Shaping a nanobody against a glutaredoxin

This site on a Salisediminibacterium glutaredoxin poses a mixed chemical problem. A helix bearing both glutamates and nonpolar side chains lies beside a beta strand and a loop, so a binder must cover greasy surface without stranding polar groups away from water.

Target sequence: MISEPITVYISKGCPYCEKVIAHLEEHDATFQVKNVSEDDDAFKEWKSINPMGTPLTVKGDRQVLGFSAEKLDALI

Starting nanobody: QVQLQESGGGLVQAGGSLRLSCAVSGITSIIPKMYWYRQAPGKQRELVAIIRLTKPPEYADSAKGRFTISRDNTKNTVYLQMDNLKPEDTAVYYCNARINGRDYWGQGTQVTVSS

Predicted structure:
């Protein structure tokens, strides 16, 4: 069975976005990245989910705003 | 819908250079991990290079020092710069990605290196 995809919403100039991506890569997670600054559809998705900021990591109905290794690990 | 398309192959003399491109269409997200493979006639497909977003690229021993993988995330495109080409590099080159749990392969681009 294919698990729910992980999506990381990022923006230009985002201080913790690279840290989230690096964390997921170090744990060999499968994910995709959407840049809300450069992709209008990504911006609309992000606004509808949680426009409080980036990075926003989403898996199904779960989400992690910002960087938290513990919370991100719970998604993996 | 999601498609990978290689380009940039051709015929080149030994010592020459080629730059391959892999364009992803049908999706606007950035794909974190992408691969180049190649398959020479009568041989199994082999890994050439891996690119990620934050970790350094990885190369097969046969490619190290001669090939460089890079990416342009604004175009969702991955490149393979191949320098100092040898007849042994003659193969069909494929790009590959795993997107939303599925593997996608391009049709391949032929690289032929003559002596």
């Amino acid at each position: 069975m294919i698990s729910e995809p992980i999506t990381v919403y990022i923006s230009k100039g985002c201080p913790y976005c690279e840290k989230v991506i690096a964390h997921l890569e170090e744990h060999d997670a499968t994910f995709q990245v959407k840049n809300v600054s450069e992709d209008d559809d990504a911006f609309k998705e992000w606004k509808s989910i949680n426009p409080m900021g980036t990075p926003l990591t989403v898996k199904g109905d779960r989400q992690v705003l910002g960087f938290s290794a513990e919370k991100l690990d719970a998604l993996i | 819908q999601v498609q990978l398309q290689e380009s940039g192959g051709g015929l080149v003399q030994a010592g020459g250079s080629l730059r391959l491109s892999c364009a992803v269409s049908g999706i606007t997200s950035i794909i974190p991990k992408m691969y180049w493979y190649r398959q020479a006639p009568g041989k199994q497909r082999e890994l050439v290079a891996i690119i990620r977003l934050t970790k350094p690229p990885e190369y097969a021993d046969s490619a190290k020092g001669r090939f460089t993988i890079s990416r342009d995330n604004t175009k969702n495109t991955v490149y393979l710069q191949m320098d100092n080409l040898k007849p042994e590099d003659t193969a069909v080159y494929y790009c590959n990605a795993r997107i939303n749990g599925r593997d996608y392969w391009g049709q391949g681009t032929q690289v032929t290196v003559s002596s």

Every structure and outcome here is a model's prediction, plausible but unconfirmed by measurement. Numbering is sequential along each chain, not by an antibody scheme, and residues belong to the nanobody unless marked as the target's. Each design is compared with the working design, the best so far.

What follows from Met34Asn with Lys55Tyr? Met34 in CDR1 has no steady target contact, while Lys55 in CDR2 lies against target Glu25 and hydrogen-bonds to it through its own backbone.

Result: Predicted binding is greatly reduced. The model cannot place the nanobody reliably, so contacts offer no explanation.

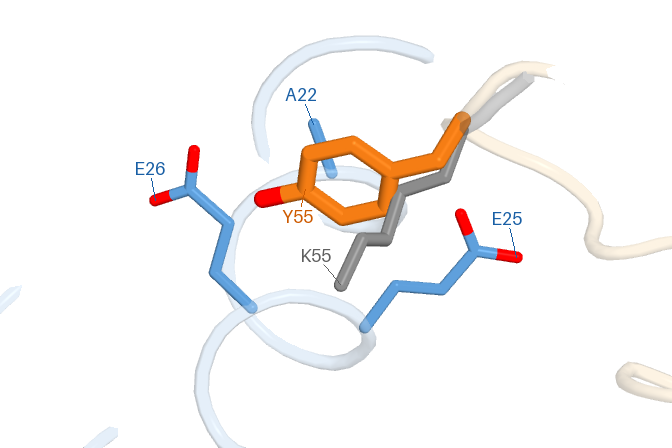
Lys55Tyr is overlaid on the earlier pose near target Ala22, Glu25 and Glu26, with the old side chain gray, the new one orange and target residues blue. The close-ups each come from a single predicted structure, whose polar contacts are dashed; the text goes by what most predictions agree on, which may be fewer bonds.

What if Lys55Tyr comes with Ile30Leu? Ile30 in CDR1 rests on target Val33, and their backbones share a hydrogen bond.

Result: The design badly underperforms in silico and has no dependable pose. Either mutation could be responsible.

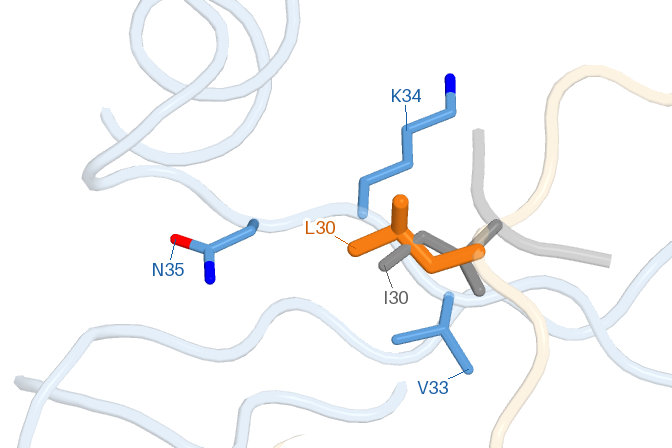
Ile30Leu is shown with target Val33, Lys34 and Asn35.

How do Ile30Tyr, beside target Val33, and Thr54Leu fare? Thr54 in CDR2 touches target Glu18, Ile21 and Ala22, and both its backbone and hydroxyl hydrogen-bond to target Glu25.

Result: The pair is far inferior by the score, with no trustworthy placement. Larger side chains may crowd the interface, though neither is tested alone.

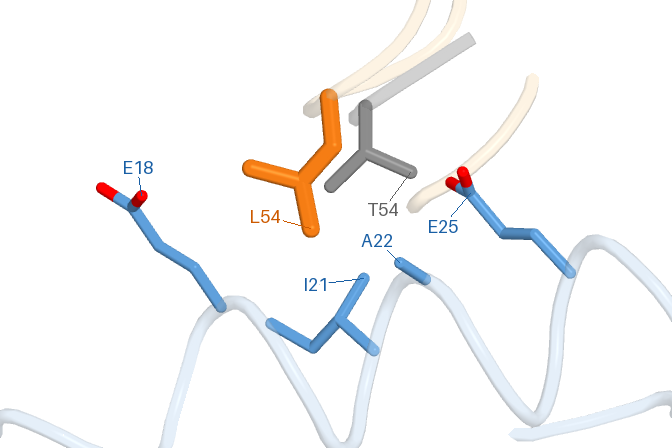
Thr54Leu is shown with target Glu18, Ile21, Ala22 and Glu25.

Pro32 in CDR1 lies against target Phe31 and Gln32, while Gly101 in CDR3 has no lasting contact. What do Pro32Ile and Gly101Asn do?

Result: Predicted binding falls sharply, and the pose is uncertain. Replacing proline or glycine alters backbone preferences, so either loop might change shape.

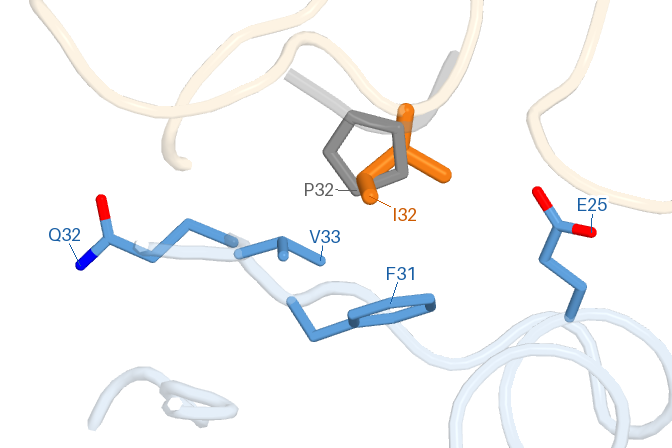
Pro32Ile appears beside target Phe31, Gln32 and Val33.

What about Ile30Leu, at the target's strand, with Thr54Asp, at its helix?

Result: The design underperforms heavily in silico and yields no reliable pose. Repulsion between aspartate and target Glu18 and Glu25 is plausible, but Leu30 may contribute.

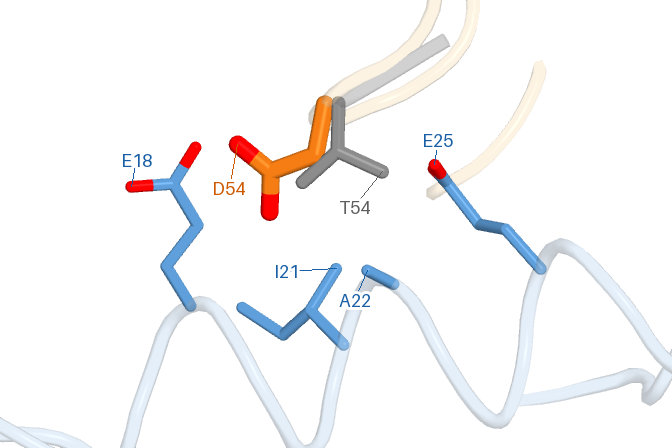
Thr54Asp is overlaid on the earlier pose near target Glu18, Ile21, Ala22 and Glu25.

In CDR2, Arg52 grazes target Glu25, while Leu53 contacts target Ile21 and bonds through its backbone to that glutamate. What comes of Arg52Leu with Leu53Phe?

Result: Predicted binding is essentially unchanged, so the starting nanobody remains the working design. The contacts persist and Phe53 also reaches target Val33, suggesting room for a larger nonpolar group.

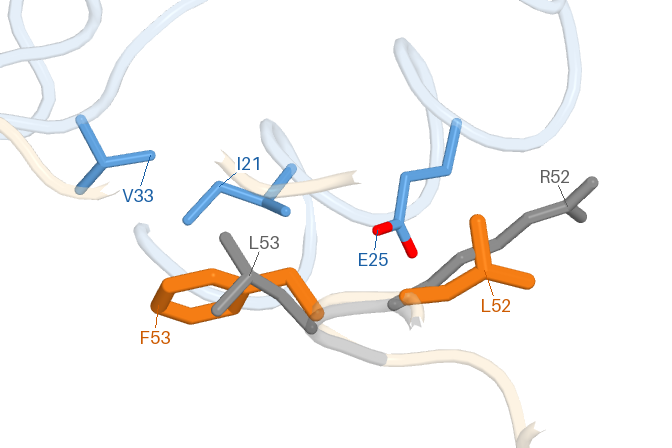
Arg52Leu and Leu53Phe appear with target Ile21, Glu25 and Val33.

Thr54Val replaces the hydroxyl that bonds to target Glu25 with a methyl group. How does this trade turn out?

Result: Predicted binding is improved, and this becomes the working design. Val54 keeps the backbone bond and the packing against target Glu18, Ile21 and Ala22, while Leu53 gains contact with target Val33. A nonpolar group of threonine's size probably suits this patch, where the hydroxyl's bond may not repay the cost of leaving water.

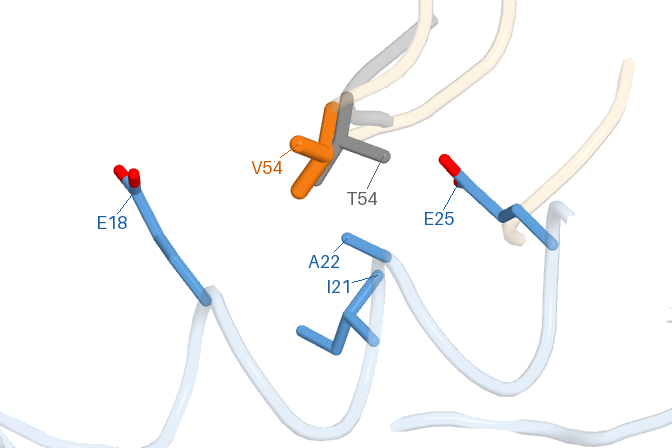
Thr54Val is shown with target Glu18, Ile21, Ala22 and Glu25.

What happens when Ile30Thr and Lys55Gly replace the side chains lying against target Val33 and Glu25, respectively?

Result: The design is far inferior by the score and cannot be placed with confidence. Lost packing or a looser CDR2 could be the cause.

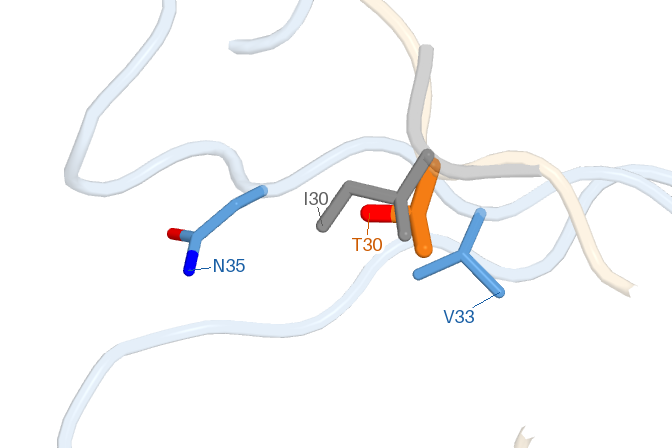
Ile30Thr is overlaid on the earlier pose near target Val33 and Asn35.

Pro32 touches target Phe31 and Gln32, and Arg98 in CDR3 has no steady partner on the target. How do Pro32Ala and Arg98Glu perform?

Result: They outperform the working design in silico and are carried forward. Ala32 rests on target Phe31 and forms a new backbone-to-backbone hydrogen bond with it, Glu98 contacts target Thr30, and Lys33 gains a salt bridge to target Asp28. Alanine has the backbone NH that proline lacks, which probably extends the pairing along the strand, although the credit cannot be divided between the mutations.

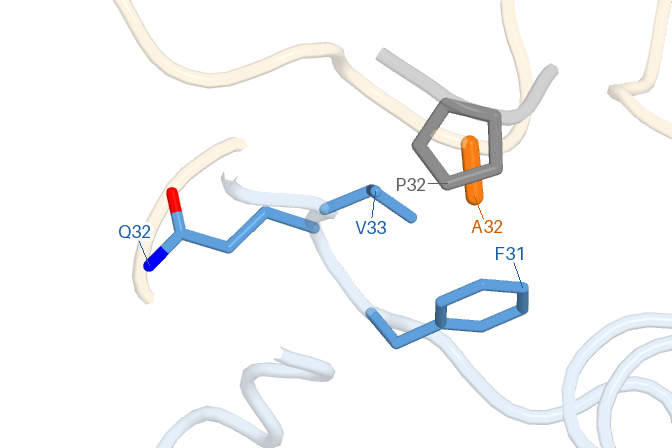
Pro32Ala appears beside target Phe31, Gln32 and Val33.

Ile30 covers target Val33, and Val54 covers target Ile21 and Ala22. What is the effect of Ile30Leu with Val54Thr?

Result: Predicted binding is reduced. Leu30 keeps its backbone bond but loses its packing, while Thr54 regains the hydroxyl bond to target Glu25 but leaves target Ala22. Poorer nonpolar fit at either position is a likely reason.

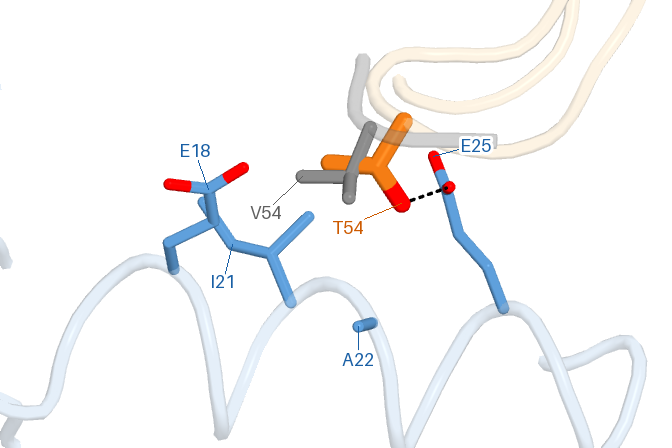
Val54Thr is shown with target Glu18, Ile21, Ala22 and Glu25.

And if Val54Thr is paired with Lys55Tyr, replacing the lysine that lies along target Glu25?

Result: The design underperforms in silico. Tyr55 spreads over target Ala22, Glu25 and Glu26, Thr54 touches target Glu18 in place of Ala22, and Leu53 trades target Val33 for Phe31. CDR2 may be seated less well despite the tyrosine's broad contact.

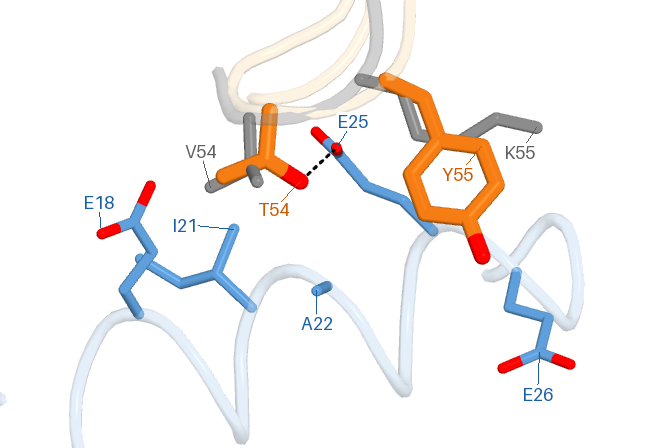
Val54Thr and Lys55Tyr appear with target Glu18, Ile21, Ala22, Glu25 and Glu26.

In CDR3, Asn100 hydrogen-bonds to target Gln32, and Gly101 has no steady contact. What do Asn100Lys and Gly101Glu bring?

Result: The pair is inferior by the score. Lys100 meets target Pro5 and Glu101 bonds to target Ser3, but Asn100's bond and Lys33's salt bridge to target Asp28 disappear. Those losses may outweigh the gains.

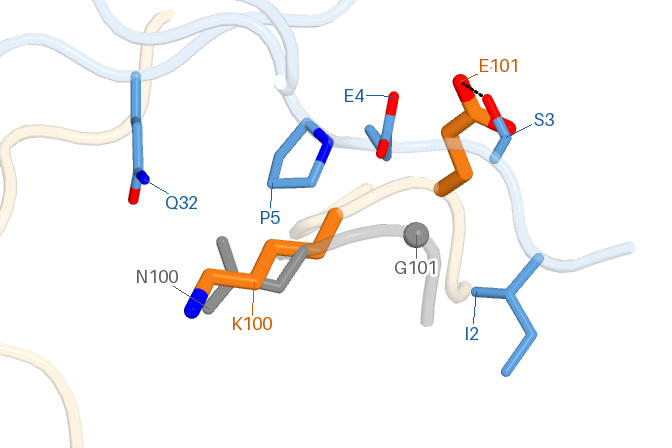
Asn100Lys and Gly101Glu are shown with target Ser3, Pro5 and Gln32.

Lys33 in CDR1 pairs with target Asp28, and Leu53 sits against target Ile21 and Val33. What follows from Lys33Arg with Leu53Met?

Result: Predicted binding is improved, and both mutations join the working design. In place of the salt bridge, Arg33 hydrogen-bonds to target Thr30 and the backbones of target Asp28 and Ala29. Met53 keeps leucine's contacts. Arginine's broad array of donors may suit this loop, and flexible methionine may fit more snugly, but neither effect is isolated.

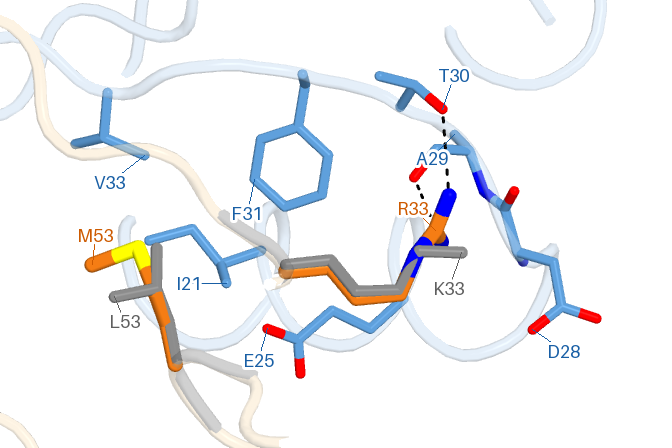
Lys33Arg and Leu53Met appear with target Ile21, Asp28, Ala29, Thr30 and Val33.

Arg52 now rests against target Glu25. What does Arg52His do?

Result: Predicted binding is about the same, and arginine stays. His52 makes the same contact, suggesting that a full positive charge matters little here.

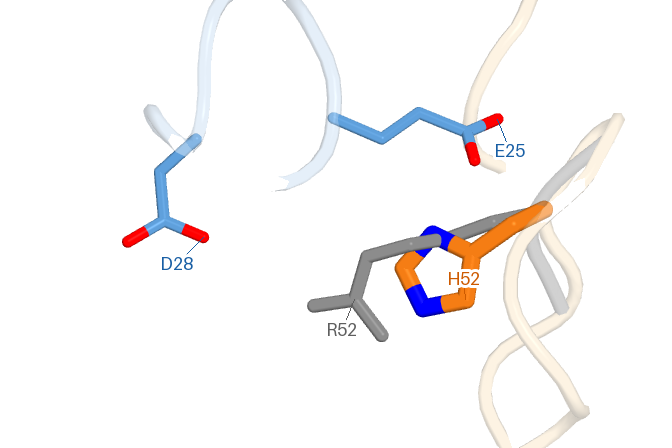
Arg52His is shown with target Glu25 and Asp28.

Ile31 in CDR1 only brushes target Phe31 and Gln32. How does Ile31Val fare?

Result: It is level by the score and is not adopted. Val31 still grazes target Phe31, while Asn100 loses a contact it now has with target Pro5. The extra carbon of isoleucine seems to contribute little.

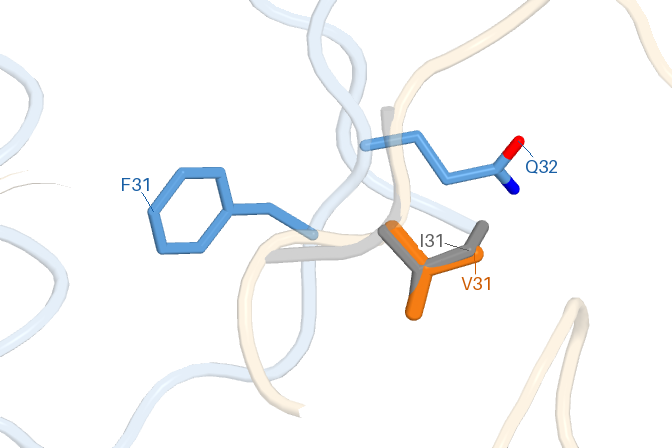
Ile31Val appears beside target Phe31 and Gln32.

Ile27 in CDR1 lightly touches target Gln32, and Asn100 lies on target Pro5. What about Ile27Tyr with Asn100Thr?

Result: Predicted binding is greatly reduced. Tyr27 bonds to target Gln32 and Thr100 still meets target Pro5, but Ala32 loses its backbone bond to target Phe31, and Arg33 its bond to target Thr30. One or both mutations may pull CDR1 out of alignment.

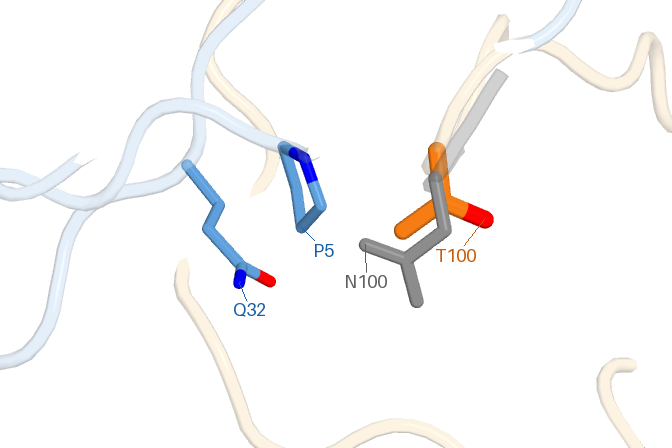
Asn100Thr is shown with target Pro5 and Gln32.

Asp103 in CDR3 makes no steady target contact. What happens when Asp103Asn removes its charge?

Result: The design underperforms in silico. Asn103 also has no steady contact, yet Arg33 loses its bond to target Thr30 and gains a salt bridge to target Asp28. The effect is presumably indirect.

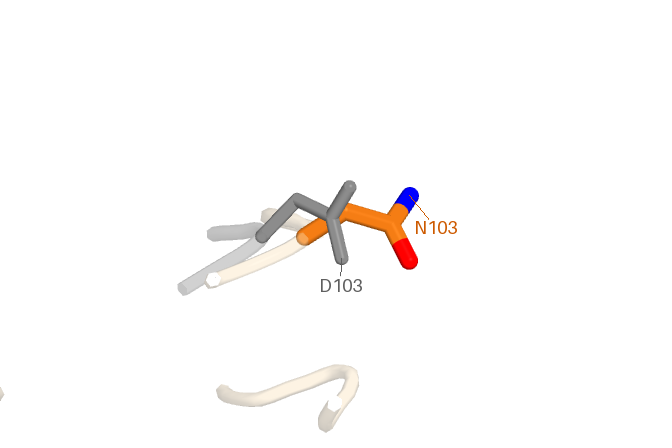
Asp103Asn is shown with no target residue close enough to draw.

How do Ile31Val and Arg52His behave together, changing the residues beside target Phe31 and Glu25?

Result: Predicted binding is effectively unchanged, and the pair is not kept. Both positions retain those neighbors, though Val54 loses target Ala22 and Asn100 loses target Pro5, which suggests that these two contacts are dispensable.

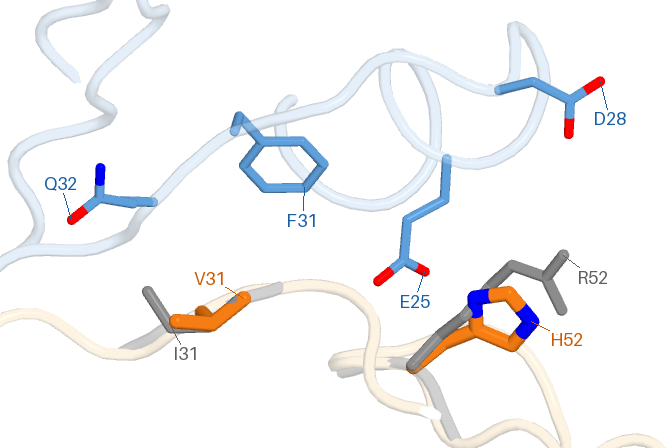
Ile31Val and Arg52His appear with target Glu25, Asp28, Phe31 and Gln32.

What if Ile31Val, at the fringe of target Phe31 and Gln32, accompanies Asp103Asn, outside the interface?

Result: The pair roughly ties the working design in silico and is not adopted. Val31 skims target Phe31, and Asn103 finds no steady target partner. The contacts do not explain why the penalty of Asp103Asn alone is absent.

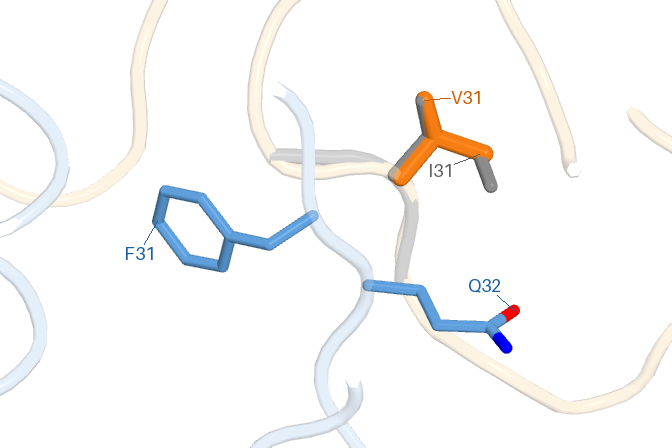
Ile31Val is shown with target Phe31 and Gln32.

The best design overall carries Pro32Ala, Lys33Arg, Leu53Met, Thr54Val and Arg98Glu. It is far superior to the start by the score, and its predicted interface is moderately confident.

Final nanobody: QVQLQESGGGLVQAGGSLRLSCAVSGITSIIARMYWYRQAPGKQRELVAIIRMVKPPEYADSAKGRFTISRDNTKNTVYLQMDNLKPEDTAVYYCNAEINGRDYWGQGTQVTVSS

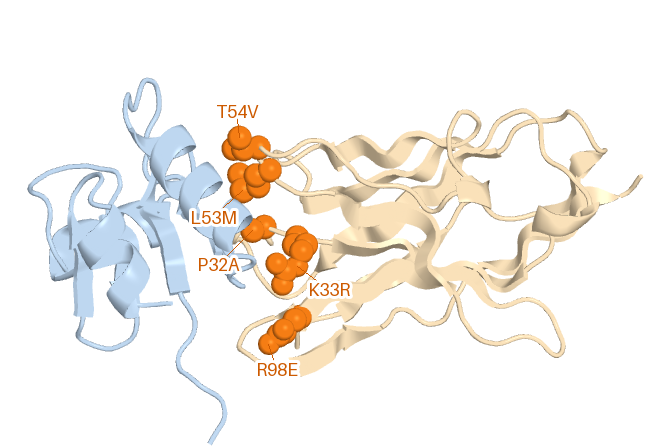
The final complex shows the target in pale blue and the nanobody in pale orange, with mutated side chains as orange spheres.

The predictions favor a binder whose CDR1 pairs backbone to backbone with the target, through Ile30 at target Val33 and a small residue with a free NH, Ala32, at target Phe31. Polar side chains flank this pairing: Thr28 and Ser29 bond to target Asp39 and Gln32, and Arg33 to the target loop from Asp28 to Thr30. In CDR2 they favor a sizable nonpolar residue at 53, compact valine at 54, and backbone bonds from 53 through 55 to target Glu25. CDR3 adds packing from Glu98, Asn100 and Arg102 against target Thr30, Pro5 and Ile2, respectively, while positions 31 and 52 tolerate the changes tried.

The predictions disfavor threonine at 54 and, less consistently, asparagine at 103. On the weaker evidence of paired mutations, they also argue against leucine or aspartate at 54, isoleucine at 32, and replacing Ile27, Ile30, Lys55, Asn100 or Gly101. A new contact appears to be worth little if it disturbs the CDR1 hydrogen bonds or the fit of CDR2 against the helix.